Engineer: The target is a DUF86 domain-containing protein from Actinomycetota: MNRDALFLGEMIEAAQQVVSLASNRTSAELAADRMRRDALLWNFTVLGESAAQLSSELKSAHPHLDWSRPIQLRNRIVHGYWSIDLDILVTTAQDDLPDFLSQLRQAATPRPPSAARNGRQTET

My starting design is an 84-residue minibinder: MSLKDLLDLHASGLHKKMRKIAEEYGLDSLEDHALLFRARKDFIPVLYEKLMERKIGEGDEYEPMSDEEFDEFFDDFMRRWAAQ

Folding the sequences together gives this model.
Amino acid sequence: MNRDALFLGEMIEAAQQVVSLASNRTSAELAADRMRRDALLWNFTVLGESAAQLSSELKSAHPHLDWSRPIQLRNRIVHGYWSIDLDILVTTAQDDLPDFLSQLRQAATPRPPSAARNGRQTET
Amino acid sequence: MSLKDLLDLHASGLHKKMRKIAEEYGLDSLEDHALLFRARKDFIPVLYEKLMERKIGEGDEYEPMSDEEFDEFFDDFMRRWAAQ
């Protein structure tokens, strides 16, 4: 498995966990549930660390993805000298990550042959 | 290397080691992930103190741990942390 494929897979798994852990919860509820909060933070760190390991070539091929934001969130969590803002993390998980996750899955999927894809786009 | 650069370097090495442990022992549950985060969170201040001991001269320049030194440091930390 090449290194980018490995790290994309790790990002997909971590992003899915973040979405699940934050689903239908407020930041106050997560602050009160220390085990779920710490699992959320773990998966945010995996997401950002894996993003940092991706090649510049891969990132340049997908300029519509905000590769820097997960890295920045990971840095805030890891260094510990900044307050962790659960409101920002929960908003990211609920409002931004579902679409980001969908785009990650597309980036990890081998591109089909152009002729086959063009043959399937016949409507309208 | 600056202290910030070394902290980032060894924190990335820590992440890789903890991911390997998670894979090796199948640590996939919510409780497992919370425990992994707690170990990482507790390690960072100890790493910082260790790196402060490796200052070279009077500037912001520190000697990185070798791979062997870091592995021994990580193993020692994990033994003490797990004993709590």

Where does it sit?

Analyst: Its first two helices lie against a helical patch of the target. Binder Met18, His33, Leu36 and Phe37 surround target Trp42, while binder Ser12 and Arg19 make polar contacts with target Glu49 and Glu10, respectively. All structures and outcomes here are computed predictions, plausible but untested by experiment.

Engineer: Consider Ala34Ile with Ile44Phe. Does the pair raise, lower, or preserve binding?

Analyst: It lowers predicted binding sharply. In helix 2, Ala34 rests against target Met35 and Asp38, and Ile44 grazes target Val78. Both grow, so crowding is possible, but the variant has no reliable placement to inspect.

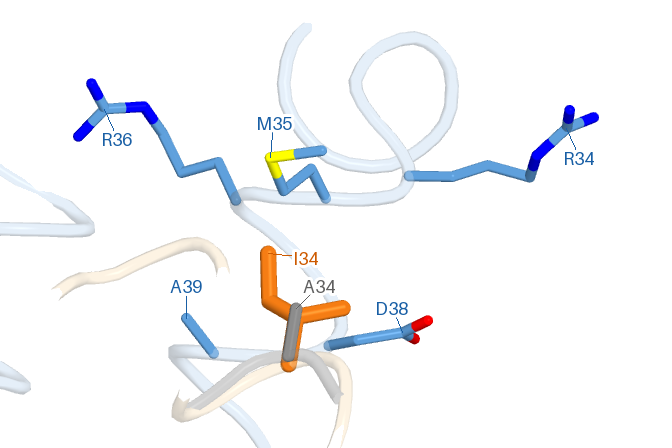
Ala34Ile overlaid on the earlier pose near target Met35 and Asp38, with the old side chain gray, the new one orange and target residues blue. Each close-up shows one of several predicted models, with close polar atoms joined by dashes; some don't hold up in repeat predictions, and the text doesn't count them.

Engineer: Does Met18Leu strengthen or weaken the complex?

Analyst: It strengthens the modelled complex greatly and becomes the running best. Both side chains reach from helix 1 to target Trp42. Leucine is less flexible, so it may settle against the ring at a smaller entropic cost.

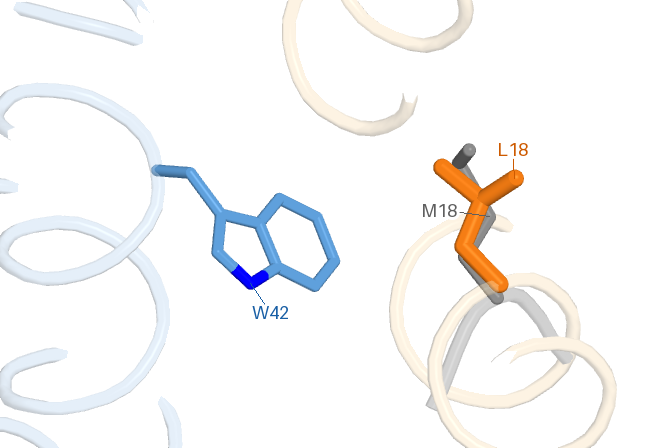
Met18Leu beside target Trp42.

Engineer: Does the Leu18Met, Tyr25Leu variant hold on more tightly?

Analyst: Seemingly not; its predicted grip loosens greatly. Methionine still meets target Trp42, and neither residue at 25 keeps a target contact, but binder Arg40 loses a salt bridge to target Glu49. Undoing the helpful leucine is the likely cause, though Tyr25Leu may contribute.

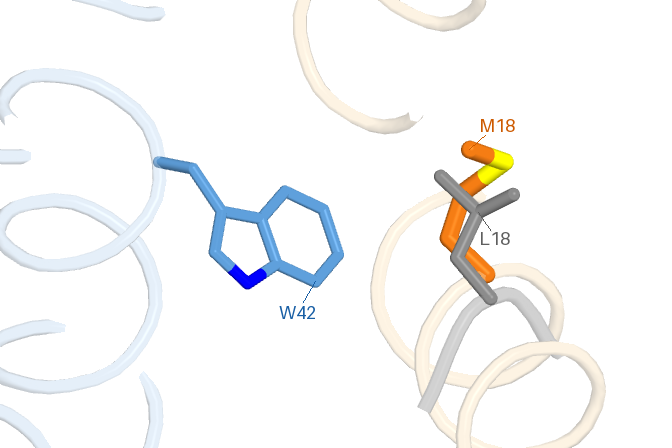
Leu18Met beside target Trp42.

Engineer: Would ordering Leu7Asn with His15Ser give me a better binder?

Analyst: No, a far worse one is predicted, with no dependable pose. In helix 1, Leu7 lies against target His79, and His15 against target Val46 and Glu49. Small polar replacements would probably cover less of those surfaces.

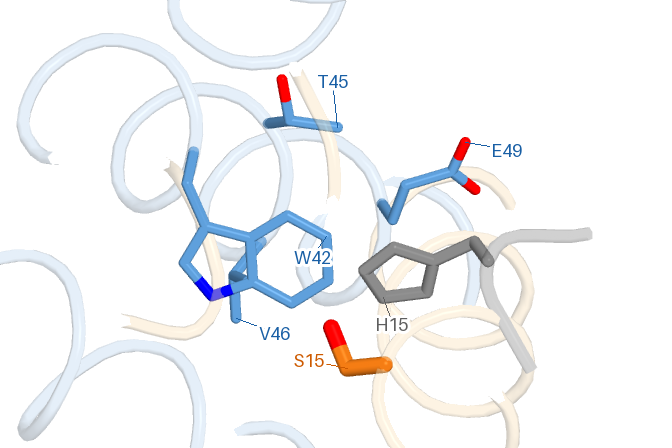
His15Ser overlaid on the earlier pose near target Val46 and Glu49.

Engineer: Can you tell me whether Ala11Val with Ile44Phe damages the interface?

Analyst: Yes, predicted binding suffers badly. Ala11 skims target Glu49, Arg74 and Val78, whereas valine skims only Arg74. Binder position 44 trades a faint touch on target Val78 for one on His79. Such marginal contacts don't explain so large a loss.

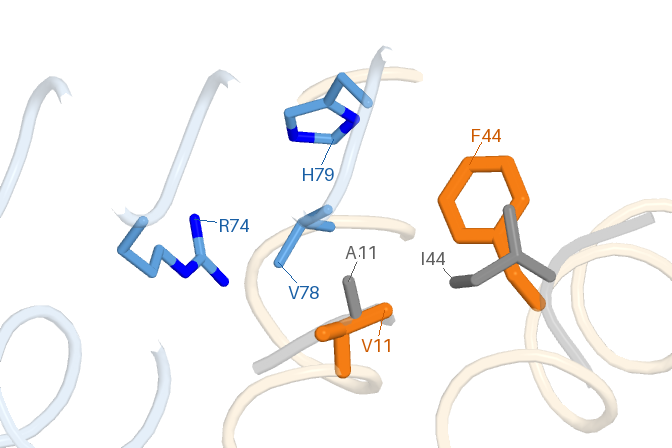
Ala11Val and Ile44Phe with target Arg74, Val78 and His79.

Engineer: Can the His15Leu, Leu36Ser variant out-bind the running best?

Analyst: No, it is predicted to fall far short, and its placement is uncertain. Serine probably cannot replace Leu36's hydrophobic contact with target Trp42, and leucine at 15 offers no polar partner for target Glu49. Either could be responsible.

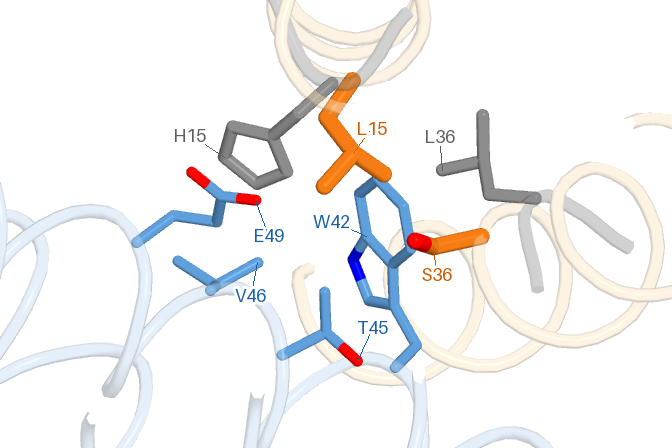
His15Leu and Leu36Ser overlaid on the earlier pose near target Trp42, Val46 and Glu49.

Engineer: Consider Glu31Tyr with Leu36Trp. Does that raise, lower, or preserve binding?

Analyst: It lowers computed binding steeply, leaving no trustworthy pose. Glu31 leans on target Met35, and Leu36 on target Trp42. Two bulky rings may keep helix 2 from seating.

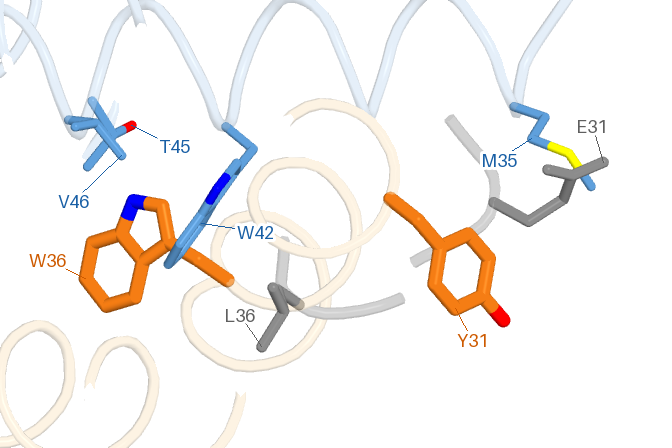
Glu31Tyr and Leu36Trp overlaid on the earlier pose near target Met35 and Trp42.

Engineer: Does Glu31Asp with Phe37Leu strengthen or weaken the complex?

Analyst: It weakens the predicted complex severely, and no clear arrangement emerges. Phe37 spans target Asp38, Leu41, Trp42 and Ile77, a patch leucine may be too small to fill. Aspartate keeps the charge at 31 but has less reach toward target Met35.

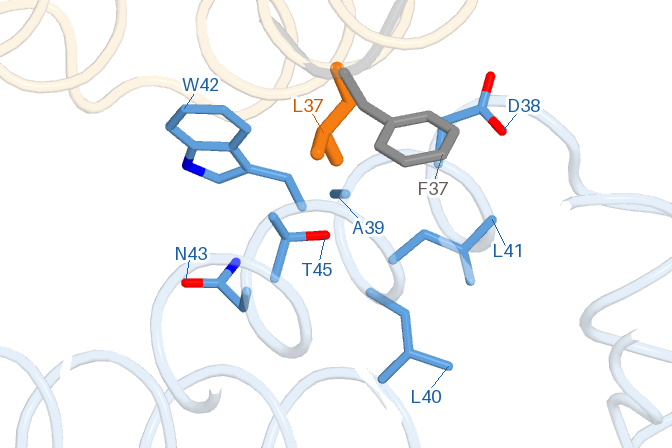
Phe37Leu overlaid on the earlier pose near target Asp38, Leu41 and Trp42.

Engineer: Does the Asp8Pro, Ala34Leu variant hold on more tightly?

Analyst: Seemingly not; its modelled grip is much looser and its position unresolved. Proline would remove Asp8's hydrogen bond to target His79 and could distort helix 1. Leucine at 34 may also crowd target Met35 and Asp38.

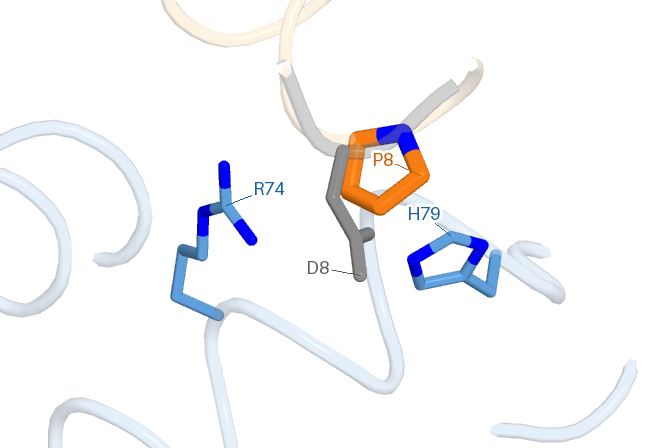
Asp8Pro overlaid on the earlier pose near target Arg74 and His79.

Engineer: Would ordering Leu7Tyr with Ala34Phe improve on what I have?

Analyst: No, a much worse binder is expected. Large rings replace leucine beside target His79 and alanine beside target Met35 and Asp38. They may not fit, though without a credible pose that remains an inference.

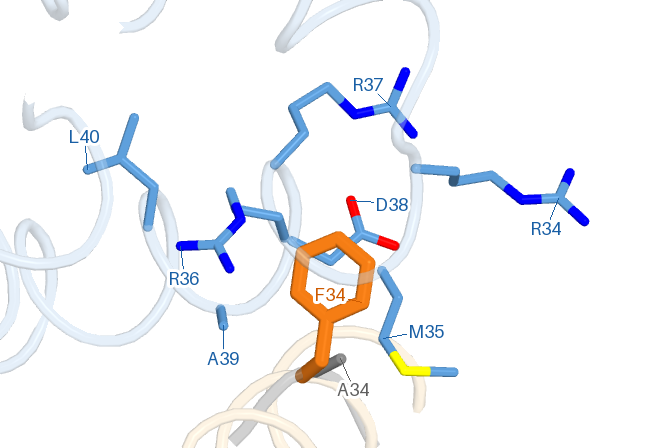
Ala34Phe overlaid on the earlier pose near target Met35 and Asp38.

Engineer: Can you tell me whether His15Arg with Glu23Arg damages the interface?

Analyst: Yes, predicted binding suffers heavily. Arg15 forms a salt bridge with target Glu49, and the previously unengaged position 23 forms one with target Glu10. However, Arg15 gives up histidine's packing and approaches the target's positive Arg74. The binder also loses hydrogen bonds from Asp8 and Ser12, and Arg19's packing against target Glu10. The new bridges apparently cannot compensate.

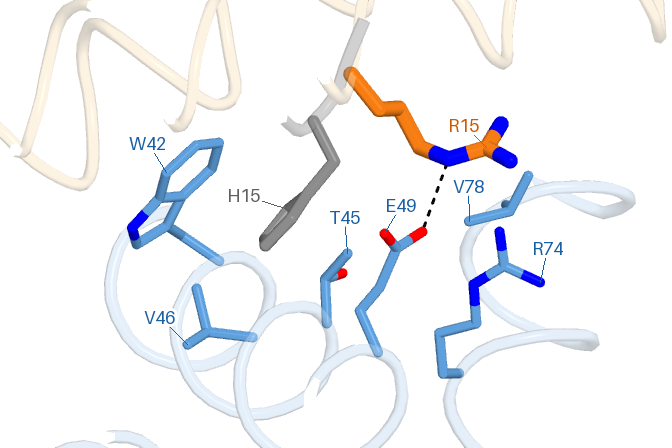
His15Arg with target Val46, Glu49 and Arg74.

Engineer: Can the Lys4Glu, Met65Leu variant out-bind the running best?

Analyst: Yes, it is predicted to, and both mutations carry forward. Binder position 4 only brushes target His79 before and after, and loop position 65 has no lasting target contact. Glutamate near a helix's start can stabilize it, but the contacts don't explain the gain.

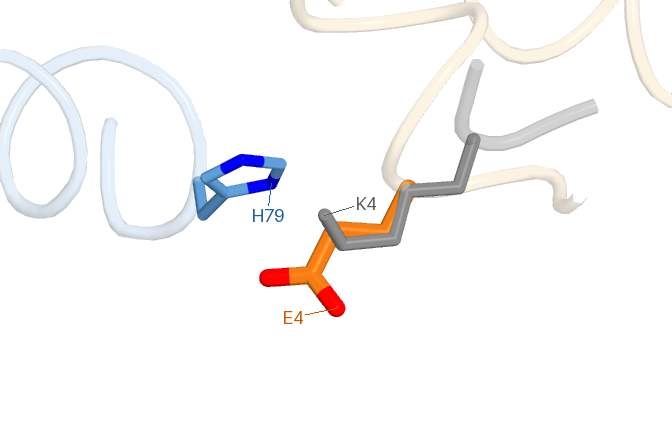
Lys4Glu near target His79.

Engineer: Consider Ala11Lys with Leu30Val. Does that raise, lower, or preserve binding?

Analyst: It lowers predicted binding greatly. Lysine keeps alanine's contact with target Val78, while Val30 retains target Leu21 but loses Met35 and Arg36. The binder shifts, breaking Asp8's salt bridge to target Arg74 and Ser12's hydrogen bonds to target Glu49 and Arg74. A long, positive side chain may unsettle that network.

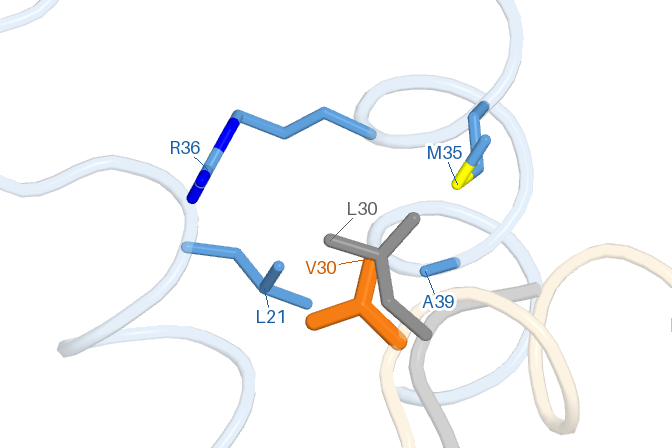
Leu30Val with target Leu21, Met35 and Arg36.

Engineer: Does Arg19Tyr with Ala34Trp strengthen or weaken the complex?

Analyst: It weakens the modelled complex drastically. Tyr19 lies against target Glu10 and Val46, but lacks arginine's salt bridge to Glu10 and contact with Trp42. Trp34 still meets target Met35 and Asp38, yet its bulk may pry other positions away: binder Ser12, Leu30 and Arg40 lose contact with target Arg74, Leu21 and Thr45, respectively.

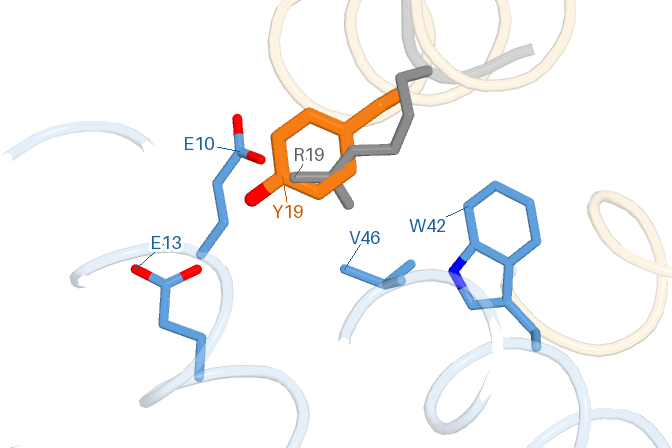
Arg19Tyr with target Glu10, Trp42 and Val46.

Engineer: Does the Leu6Ala, Arg40Tyr variant hold on more tightly?

Analyst: Seemingly yes; predicted binding improves, making it the running best. In helix 2, Arg40 touches target Thr45 but sits near the target's like-charged Arg74. Tyrosine removes that charge and covers target Trp42, Thr45 and Val78, while binder His15 gains a hydrogen bond to Thr45. Position 6 has no steady target contact either way, so tyrosine is a plausible explanation, though no variant isolates it.

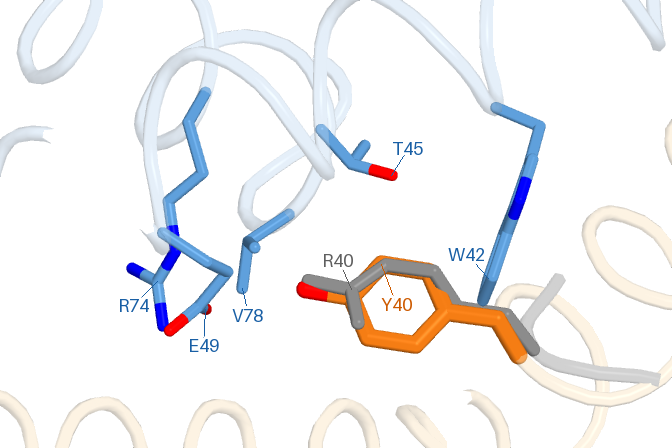
Arg40Tyr with target Trp42, Thr45, Arg74 and Val78.

Engineer: Would ordering Leu30Val with Arg80Lys give me a better binder?

Analyst: No, a roughly equivalent one is predicted, so the running best stays. Val30 keeps target Leu21 and Met35 and loses Arg36. Position 80, in helix 3, remains unengaged. This suggests the earlier Leu30Val variant suffers from Ala11Lys or the combination, although the backgrounds differ.

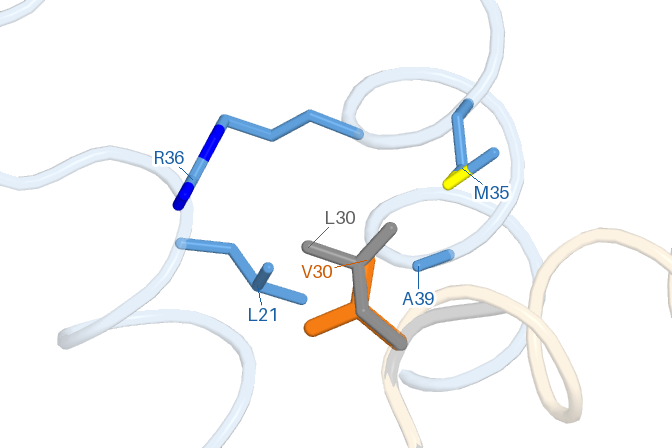
Leu30Val with target Leu21, Met35, Arg36 and Ala39.

Engineer: Which design is best overall?

Analyst: The one carrying Lys4Glu, Leu6Ala, Met18Leu, Arg40Tyr and Met65Leu: MSLEDALDLHASGLHKKLRKIAEEYGLDSLEDHALLFRAYKDFIPVLYEKLMERKIGEGDEYEPLSDEEFDEFFDDFMRRWAAQ

It is predicted to bind far better than the start, with a confidently modelled interface.

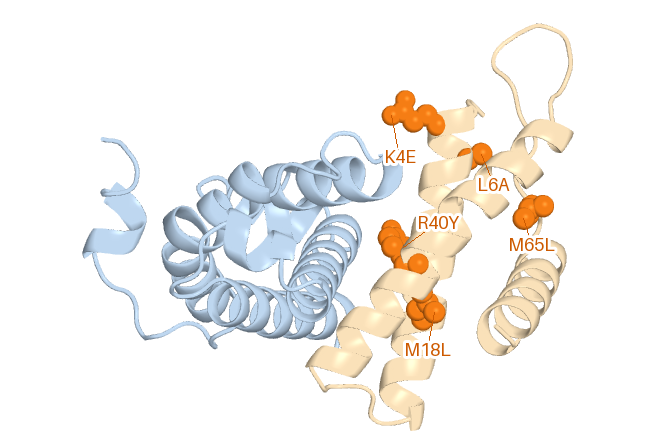
The final complex, with the target pale blue, the binder pale orange and side chains that differ from the start as orange spheres.

Engineer: What does this target want from a binder?

Analyst: The predictions favor a snug, largely hydrophobic collar around target Trp42: leucines at binder positions 18 and 36, aromatics at 37 and 40, and histidines at 15 and 33 that also hydrogen-bond to target Thr45 and Asn43. Binder Asp8 and Ser12 supply short polar side chains for the target's Glu49, Arg74 and His79 cluster. Binder Leu7, Arg19, Glu31 and an aliphatic residue at 30 extend the packing.

They also favor keeping alanine at 11 and 34, and avoiding proline in helix 1 or positive charge near target Arg74. Those cautions come from paired mutations; only leucine's advantage over methionine at 18 is isolated.